# Fitting a nanobody to MacB

How do you grip a surface where greasy side chains lie among charges and exposed loop backbone? Covering the greasy parts releases water favourably, but each polar group buried along the way needs a new partner. This site on the macrolide export ATP-binding/permease protein MacB poses that problem.

The target sequence is: MEHLIELKDVYKIYQMGDETVHALDGVSLTIDQGEFVAIVGSSGSGKSTAMNIIGCLDVPTTGTYHLGGIDVSTMDDDQQAEIRNKMLGFIFQQYNLIPKLSVLENVELPLLYAGLDAAERRERAMSSLSRVGLRDKCKNLPSQLSGGQQQRVSIARALAGNPSVILADEPTGALDSRTGREVLSFLQKLNREGDTVVLITHDNSIAVRAKRIVRLQDGRIIYDGDARDPRAVVQPEELLGDDESGFDGADAGEGAAV

The starting binder, a nanobody (VHH), is: DVQLVESGGGLVQPGGSLRLSCAASGFTISTYDMGWFRQAPGKEREFIGAIFGGGIPGYYAVSEKGRFTISRDNSKNTLYLQMNSLRPEDTAVYYCAAADRPAKIPSSTGEYDYWGQGTLVTVSS

All structures and binding effects here are computed predictions, not experimental findings. Residues are numbered sequentially along each chain, and each round makes replacements in the parent, the best design so far.

## F52L+S108L

How does F52L+S108L affect the favourability of binding? It is predicted to fall sharply. The parent's Phe52, in the CDR2 loop, rests against the target's Ile70, Ile83 and Lys86, while Ser108 in CDR3 meets the target's Glu2. With two leucines, the binder cannot be placed reliably. Leucine may be a poor substitute for a flat ring, but either replacement could be responsible.

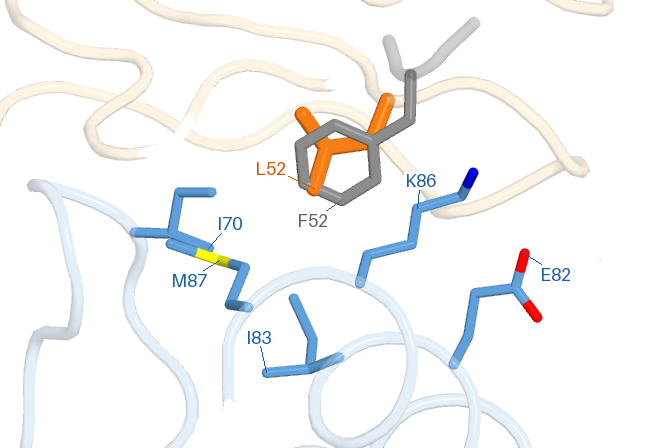
F52L is shown with the old side chain in gray, the new one in orange, and target residues Ile70, Glu82, Ile83, Lys86 and Met87 in blue. Only one of the repeated predictions is pictured each time, with dashes for its possible hydrogen bonds; only those that persist from model to model count as bonds in the text.

## F52D

If you tried F52D, what would you anticipate? The prediction is a steep decline, with no dependable bound structure. An aspartate might seem a good partner for the target's Lys86, but Phe52 also covers the target's Ile70 and Ile83. Putting a charge against those hydrocarbon side chains probably costs more than a salt bridge could repay.

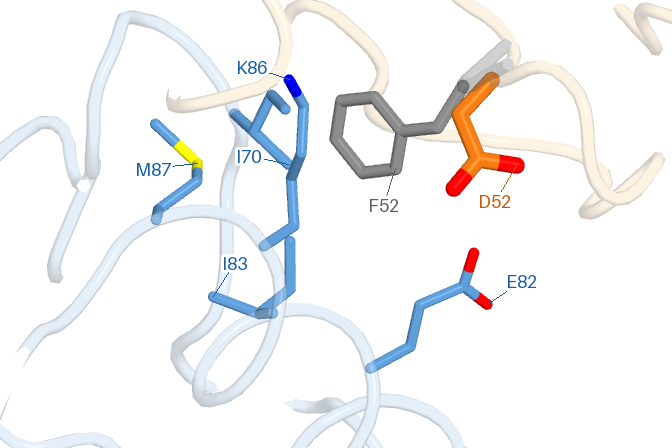
F52D is overlaid on the parent's pose, beside target residues Ile70, Ile83 and Lys86.

## Y59T+P106N

How does Y59T+P106N look for binding? Poor: predicted binding deteriorates greatly, and the binder's position becomes uncertain. Tyr59 in CDR2 spans the target's Met75, Gln79, Glu82 and Ile83, and Pro106 in CDR3 sits against the target's Gly68, Ile70 and Met87. Both rings give way to small polar groups, plausibly weakening two nonpolar contacts at once.

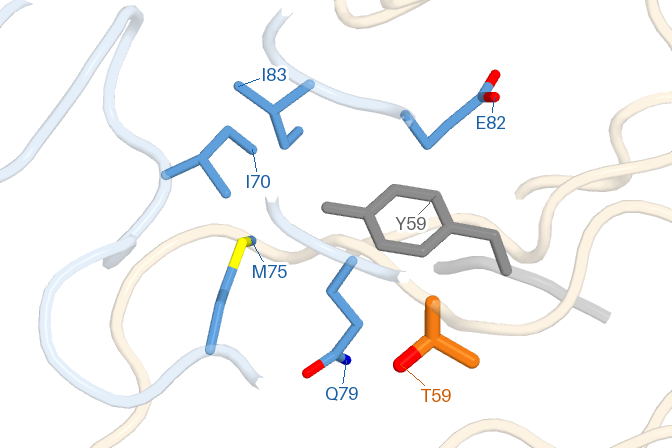
Y59T appears with target residues Ile70, Met75, Gln79, Glu82 and Ile83.

## I105Q

Would ordering I105Q give you a better binder? Yes, a better one is predicted, and it becomes the parent. Ile105 in CDR3 lies against the target's Leu4, Gln33 and Gly68. Glutamine keeps the Leu4 and Gly68 contacts and adds hydrogen bonds to the target backbone at Glu2 and His3. Next door, the binder's Lys104 gains a hydrogen bond to the target's Asn162. Glutamine seems to suit this mixed spot because its carbon stem can pack while its amide satisfies exposed backbone.

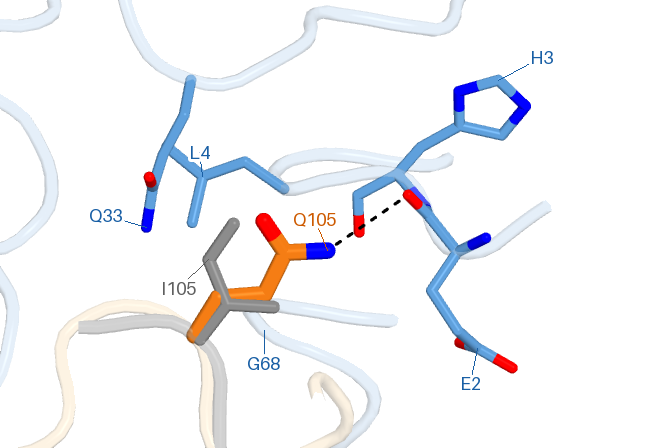
I105Q appears with target residues Glu2, His3, Leu4, Gln33 and Gly68.

## F52R+G54F

What does F52R+G54F do to the favourability of binding? It drops a long way in the prediction, leaving no convincing complex. Arginine brings charge to where Phe52 covers the target's Ile70, Ile83, Lys86 and Met87, and that lysine may repel it. Gly54 in CDR2 only grazes the target's Ala114 and Gly115, and might lack room for a ring. The two effects cannot be separated.

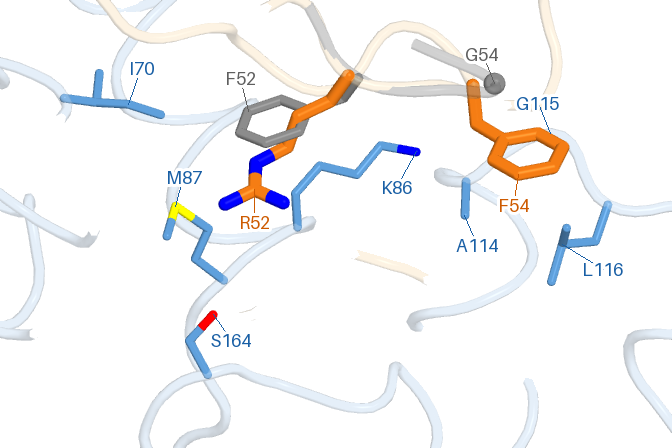
F52R+G54F is overlaid on the parent's pose, near target residues Ile70, Lys86, Met87, Ala114 and Gly115.

## P106N

What would you expect from P106N alone? Modelled binding declines severely, and no trustworthy arrangement emerges. This replacement is therefore harmful even with the binder's Tyr59 intact. Proline offers a nonpolar ring to the target's Gly68, Ile70 and Met87, a surface that asparagine's amide probably matches badly.

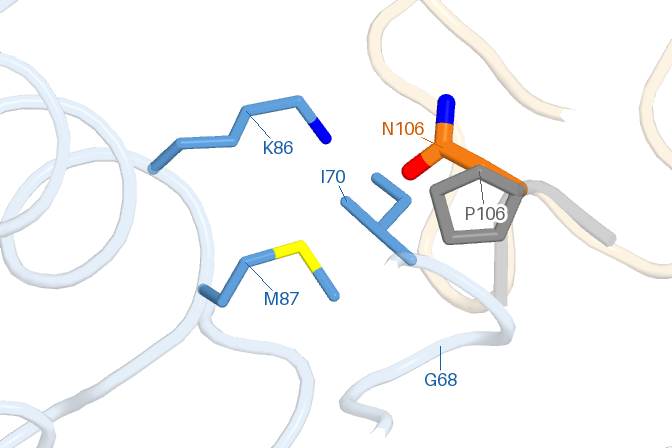
P106N appears with target residues Gly68, Ile70, Lys86 and Met87.

## A103S+K104T

What are the prospects for A103S+K104T? Poor, with much weaker predicted binding and no settled placement. In CDR3, Ala103 merely brushes the target's Ser164. Lys104 does far more, lying along the target's Asn162 and Ser164, hydrogen bonding with both, and forming a salt bridge to the target's Asp195. Threonine lacks that reach and charge, making it the likelier culprit, though the pair does not prove it.

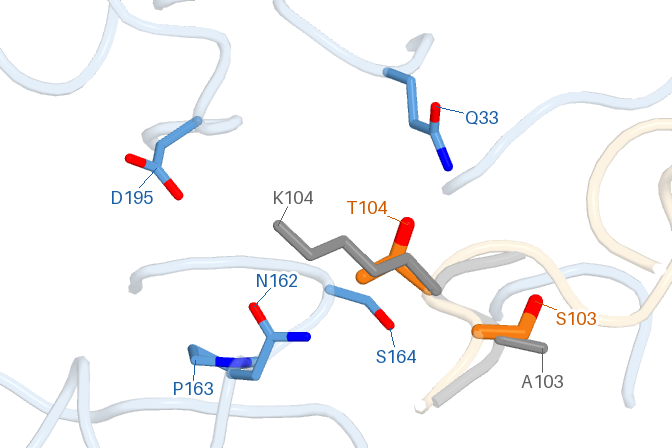
A103S+K104T is overlaid on the parent's pose, near target residues Asn162, Ser164 and Asp195.

## G53L+S107R

Would G53L+S107R improve on the parent? No, it is predicted to bind far worse, with its orientation unresolved. Gly53 in CDR2 has no lasting target contact, while Ser107 in CDR3 holds the backbone of the target's Gly68 through both its own backbone and its hydroxyl. Arginine removes that hydroxyl, and either bulky newcomer could crowd its loop.

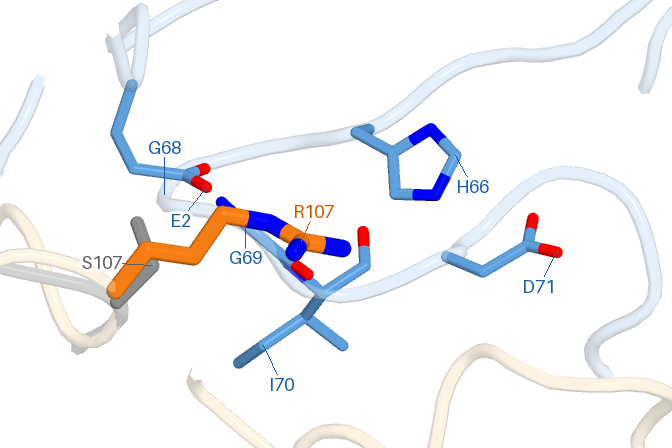
S107R is overlaid on the parent's pose, near target residues Glu2, His66, Gly68 and Gly69.

## R101E+K104T

How does the favourability of binding respond to R101E+K104T? The computed result is a large drop, without a credible bound structure. Arg101 in CDR3 makes no consistent target contact, whereas Lys104 engages the target's Asn162, Ser164 and Asp195. Suspicion again falls on losing the lysine, although reversing a charge could also disturb the loop.

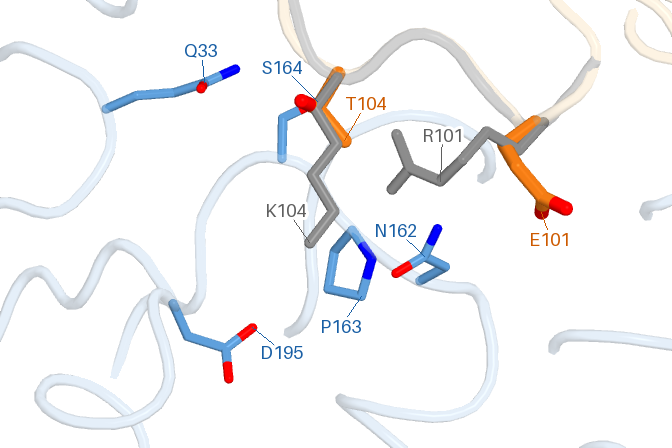
R101E+K104T is overlaid on the parent's pose, near target residues Asn162, Ser164 and Asp195.

## I56A+P106Y

If you made I56A+P106Y, what outcome would you anticipate? A large improvement is predicted, and both replacements pass into the new parent. Position 56 in CDR2 only skims the target's Glu82, before and after. Tyr106 keeps proline's contacts with the target's Ile70 and Met87 and adds a hydrogen bond between its backbone and that of the target's Gly68. Elsewhere, the backbone of the binder's Ala61 gains a hydrogen bond to the target's His66, while the binder's Ser107 loses its side-chain bond to that same Gly68.

Proline has no backbone NH to donate, so tyrosine may help by supplying one while still presenting a ring. That is an inference, since neither replacement is tried alone.

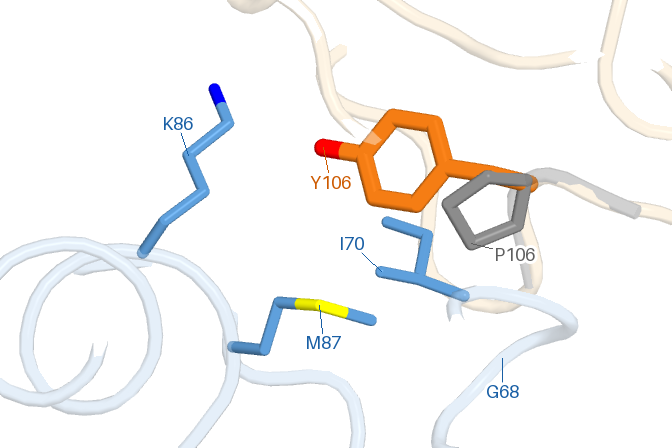
P106Y appears with target residues Gly68, Ile70, Lys86 and Met87.

## F52I+G53H

How does F52I+G53H look? Poor, as modelled binding deteriorates markedly. Phe52 reaches the target's Ile70, Glu82, Ile83 and Lys86, but isoleucine retains only the lysine contact. The binder's new His53 hardly meets that same lysine. Histidine may share the blame, yet the lost contacts suggest that position 52 needs a ring's breadth as well as nonpolar character.

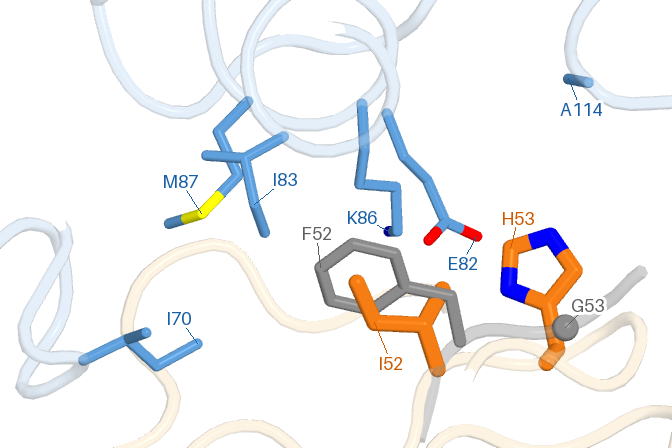
F52I+G53H appears with target residues Ile70, Glu82, Ile83 and Lys86.

## K104L

Would K104L give you a better binder than you have now? No, the prediction is a far worse one that cannot be positioned with any certainty. Here the lysine is replaced alone. Leucine could in principle mimic its carbon stem against the target's Asn162, Pro163 and Ser164, but offers neither a side-chain hydrogen bond to Asn162 nor a charge for the target's Asp195. Length and a polar tip both seem likely to matter.

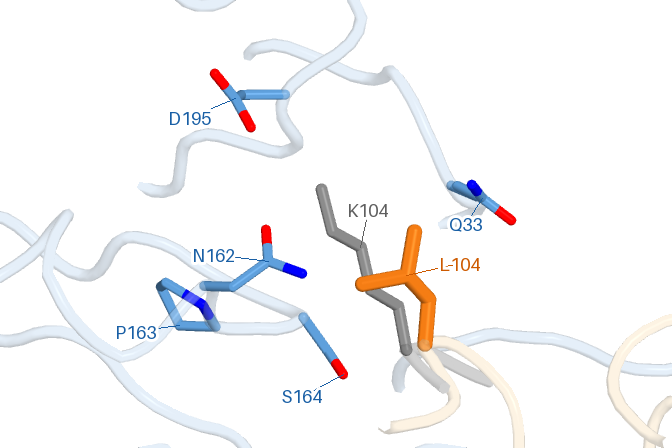
K104L appears with target residues Asn162, Pro163, Ser164 and Asp195.

## F52N+G53Q

Which way does F52N+G53Q move the favourability of binding? Far down, by prediction, with no clear bound arrangement. The binder's Gly53 has no stable contact to lose, but Asn52 puts a small amide where a ring covers the target's Ile70 and Ile83. Although Gln53 may contribute, the result fits a need for broad nonpolar contact at 52.

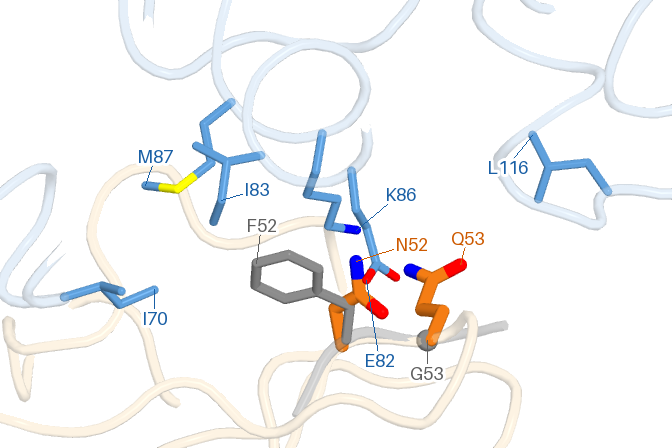
F52N+G53Q is overlaid on the parent's pose, near target residues Ile70, Ile83 and Lys86.

## G53S

What would you anticipate from G53S? Essentially no change in predicted binding, so the parent keeps glycine. Where glycine makes no regular contact, serine just grazes the target's Lys86. Glycine is apparently not essential here, though a small serine says little about room for larger residues.

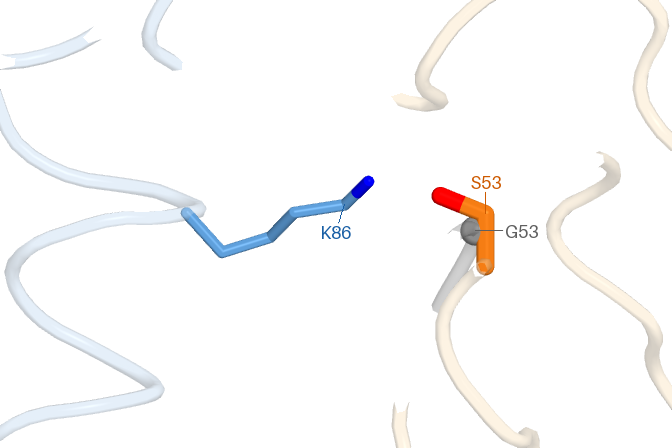
G53S appears beside the target's Lys86.

## Y106S

How does binding fare with Y106S? Badly: it is expected to weaken greatly, and the complex is no longer well defined. Serine has a backbone NH that could bond to the target's Gly68, but no ring to cover the target's Ile70 and Met87. Proline and tyrosine both serve here while asparagine and serine do not, which points to nonpolar surface as the basic requirement.

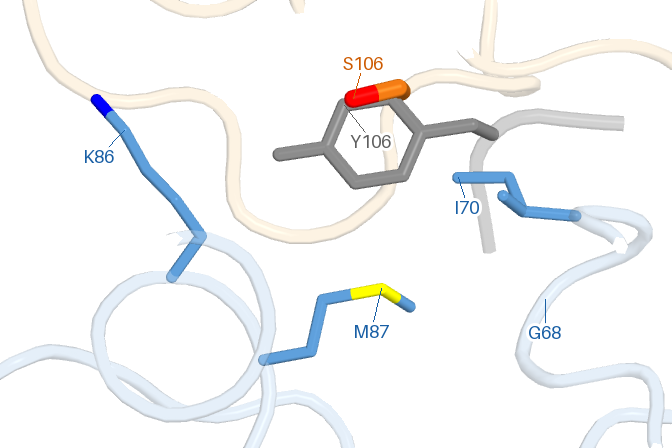
Y106S appears with target residues Gly68, Ile70, Lys86 and Met87.

## E111N

Would ordering E111N get you a better binder? No, a roughly equivalent one is predicted, and the parent stays. Either residue at this CDR3 position only brushes the target's Gln33. The binder's Pro57 and Pro102 gain contacts with the target's Glu82 and Asn162, respectively, while its Lys104 loses the salt bridge to the target's Asp195. These shifts may cancel, or that bridge may be a minor part of the lysine's value.

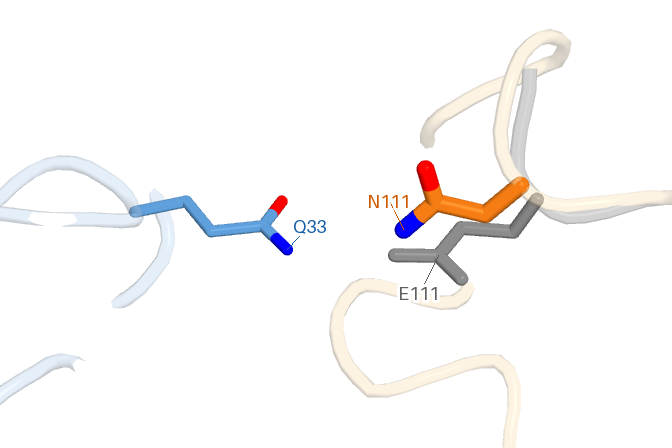
E111N appears beside the target's Gln33.

## P57S+S107N

How is the favourability of binding affected by P57S+S107N? It is predicted to rise, and both replacements are kept. Pro57 in CDR2 has slight contact with the target's Glu82, and serine has no lasting contact at all. Asn107 preserves the backbone pairing with the target's Gly68 and now nestles against the target's Glu2, Gly68 and Gly69. The binder's Gln105 also gains a hydrogen bond to the target's Gln33. A closer CDR3 fit is a plausible explanation, though removing proline from CDR2 could help too.

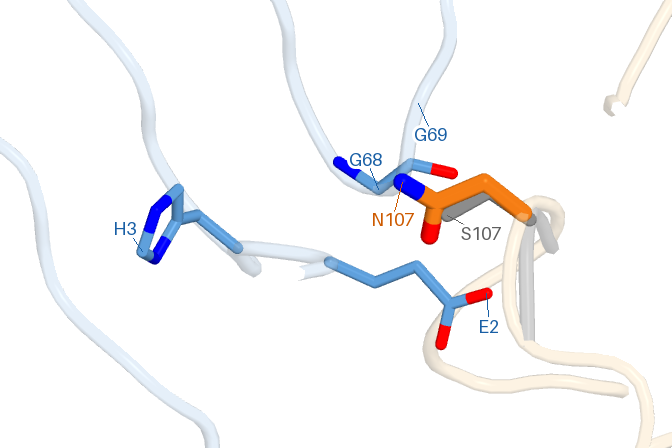
S107N appears with target residues Glu2, His3, Gly68 and Gly69.

## What MacB asks of a binder

The best design overall carries I56A+P57S+I105Q+P106Y+S107N and is predicted to bind far better than the start, through a confidently modelled interface.

Its sequence is: DVQLVESGGGLVQPGGSLRLSCAASGFTISTYDMGWFRQAPGKEREFIGAIFGGGASGYYAVSEKGRFTISRDNSKNTLYLQMNSLRPEDTAVYYCAAADRPAKQYNSTGEYDYWGQGTLVTVSS

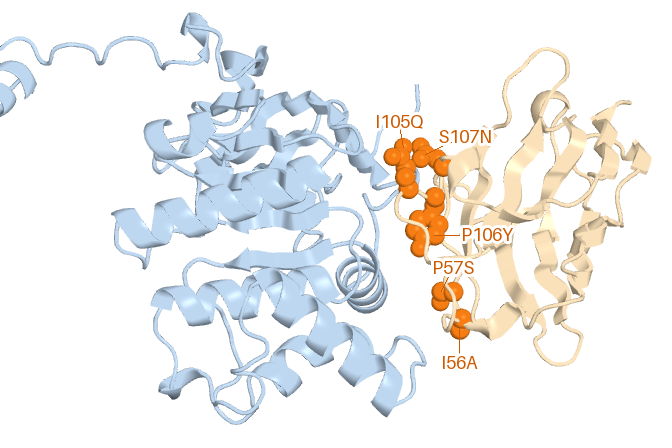
The whole final complex shows the target in pale blue and the binder in pale orange, with side chains that differ from the start as orange spheres.

The predictions favour rings over the target's Ile70, Met75, Ile83 and Met87, supplied by the binder's Phe52, Tyr59 and Tyr106. Single replacements support this at 52 and 106, while the case for Tyr59 rests mainly on its contacts.

Around that core, they favour polar side chains with enough reach: Lys104 for the target's Asn162, Ser164 and Asp195, Gln105 for its His3 backbone and Gln33, and probably Asn107 along its Gly68 loop. The backbones of binder residues 106 and 107 both pair with that glycine. The binder's Asp33 forms a salt bridge with the target's Lys86, and framework residues Phe47, Tyr60, Ala61 and Ser63 meet the target between His66 and Asp71, though no round tests these.

The designs that fare best in the predictions avoid small polar residues at 52 and 106, charge or aliphatic substitutes at 52, and shorter, uncharged residues at 104. Modest changes at the fringe, such as Ser53 or Asn111 in the binder, are expected to make little difference.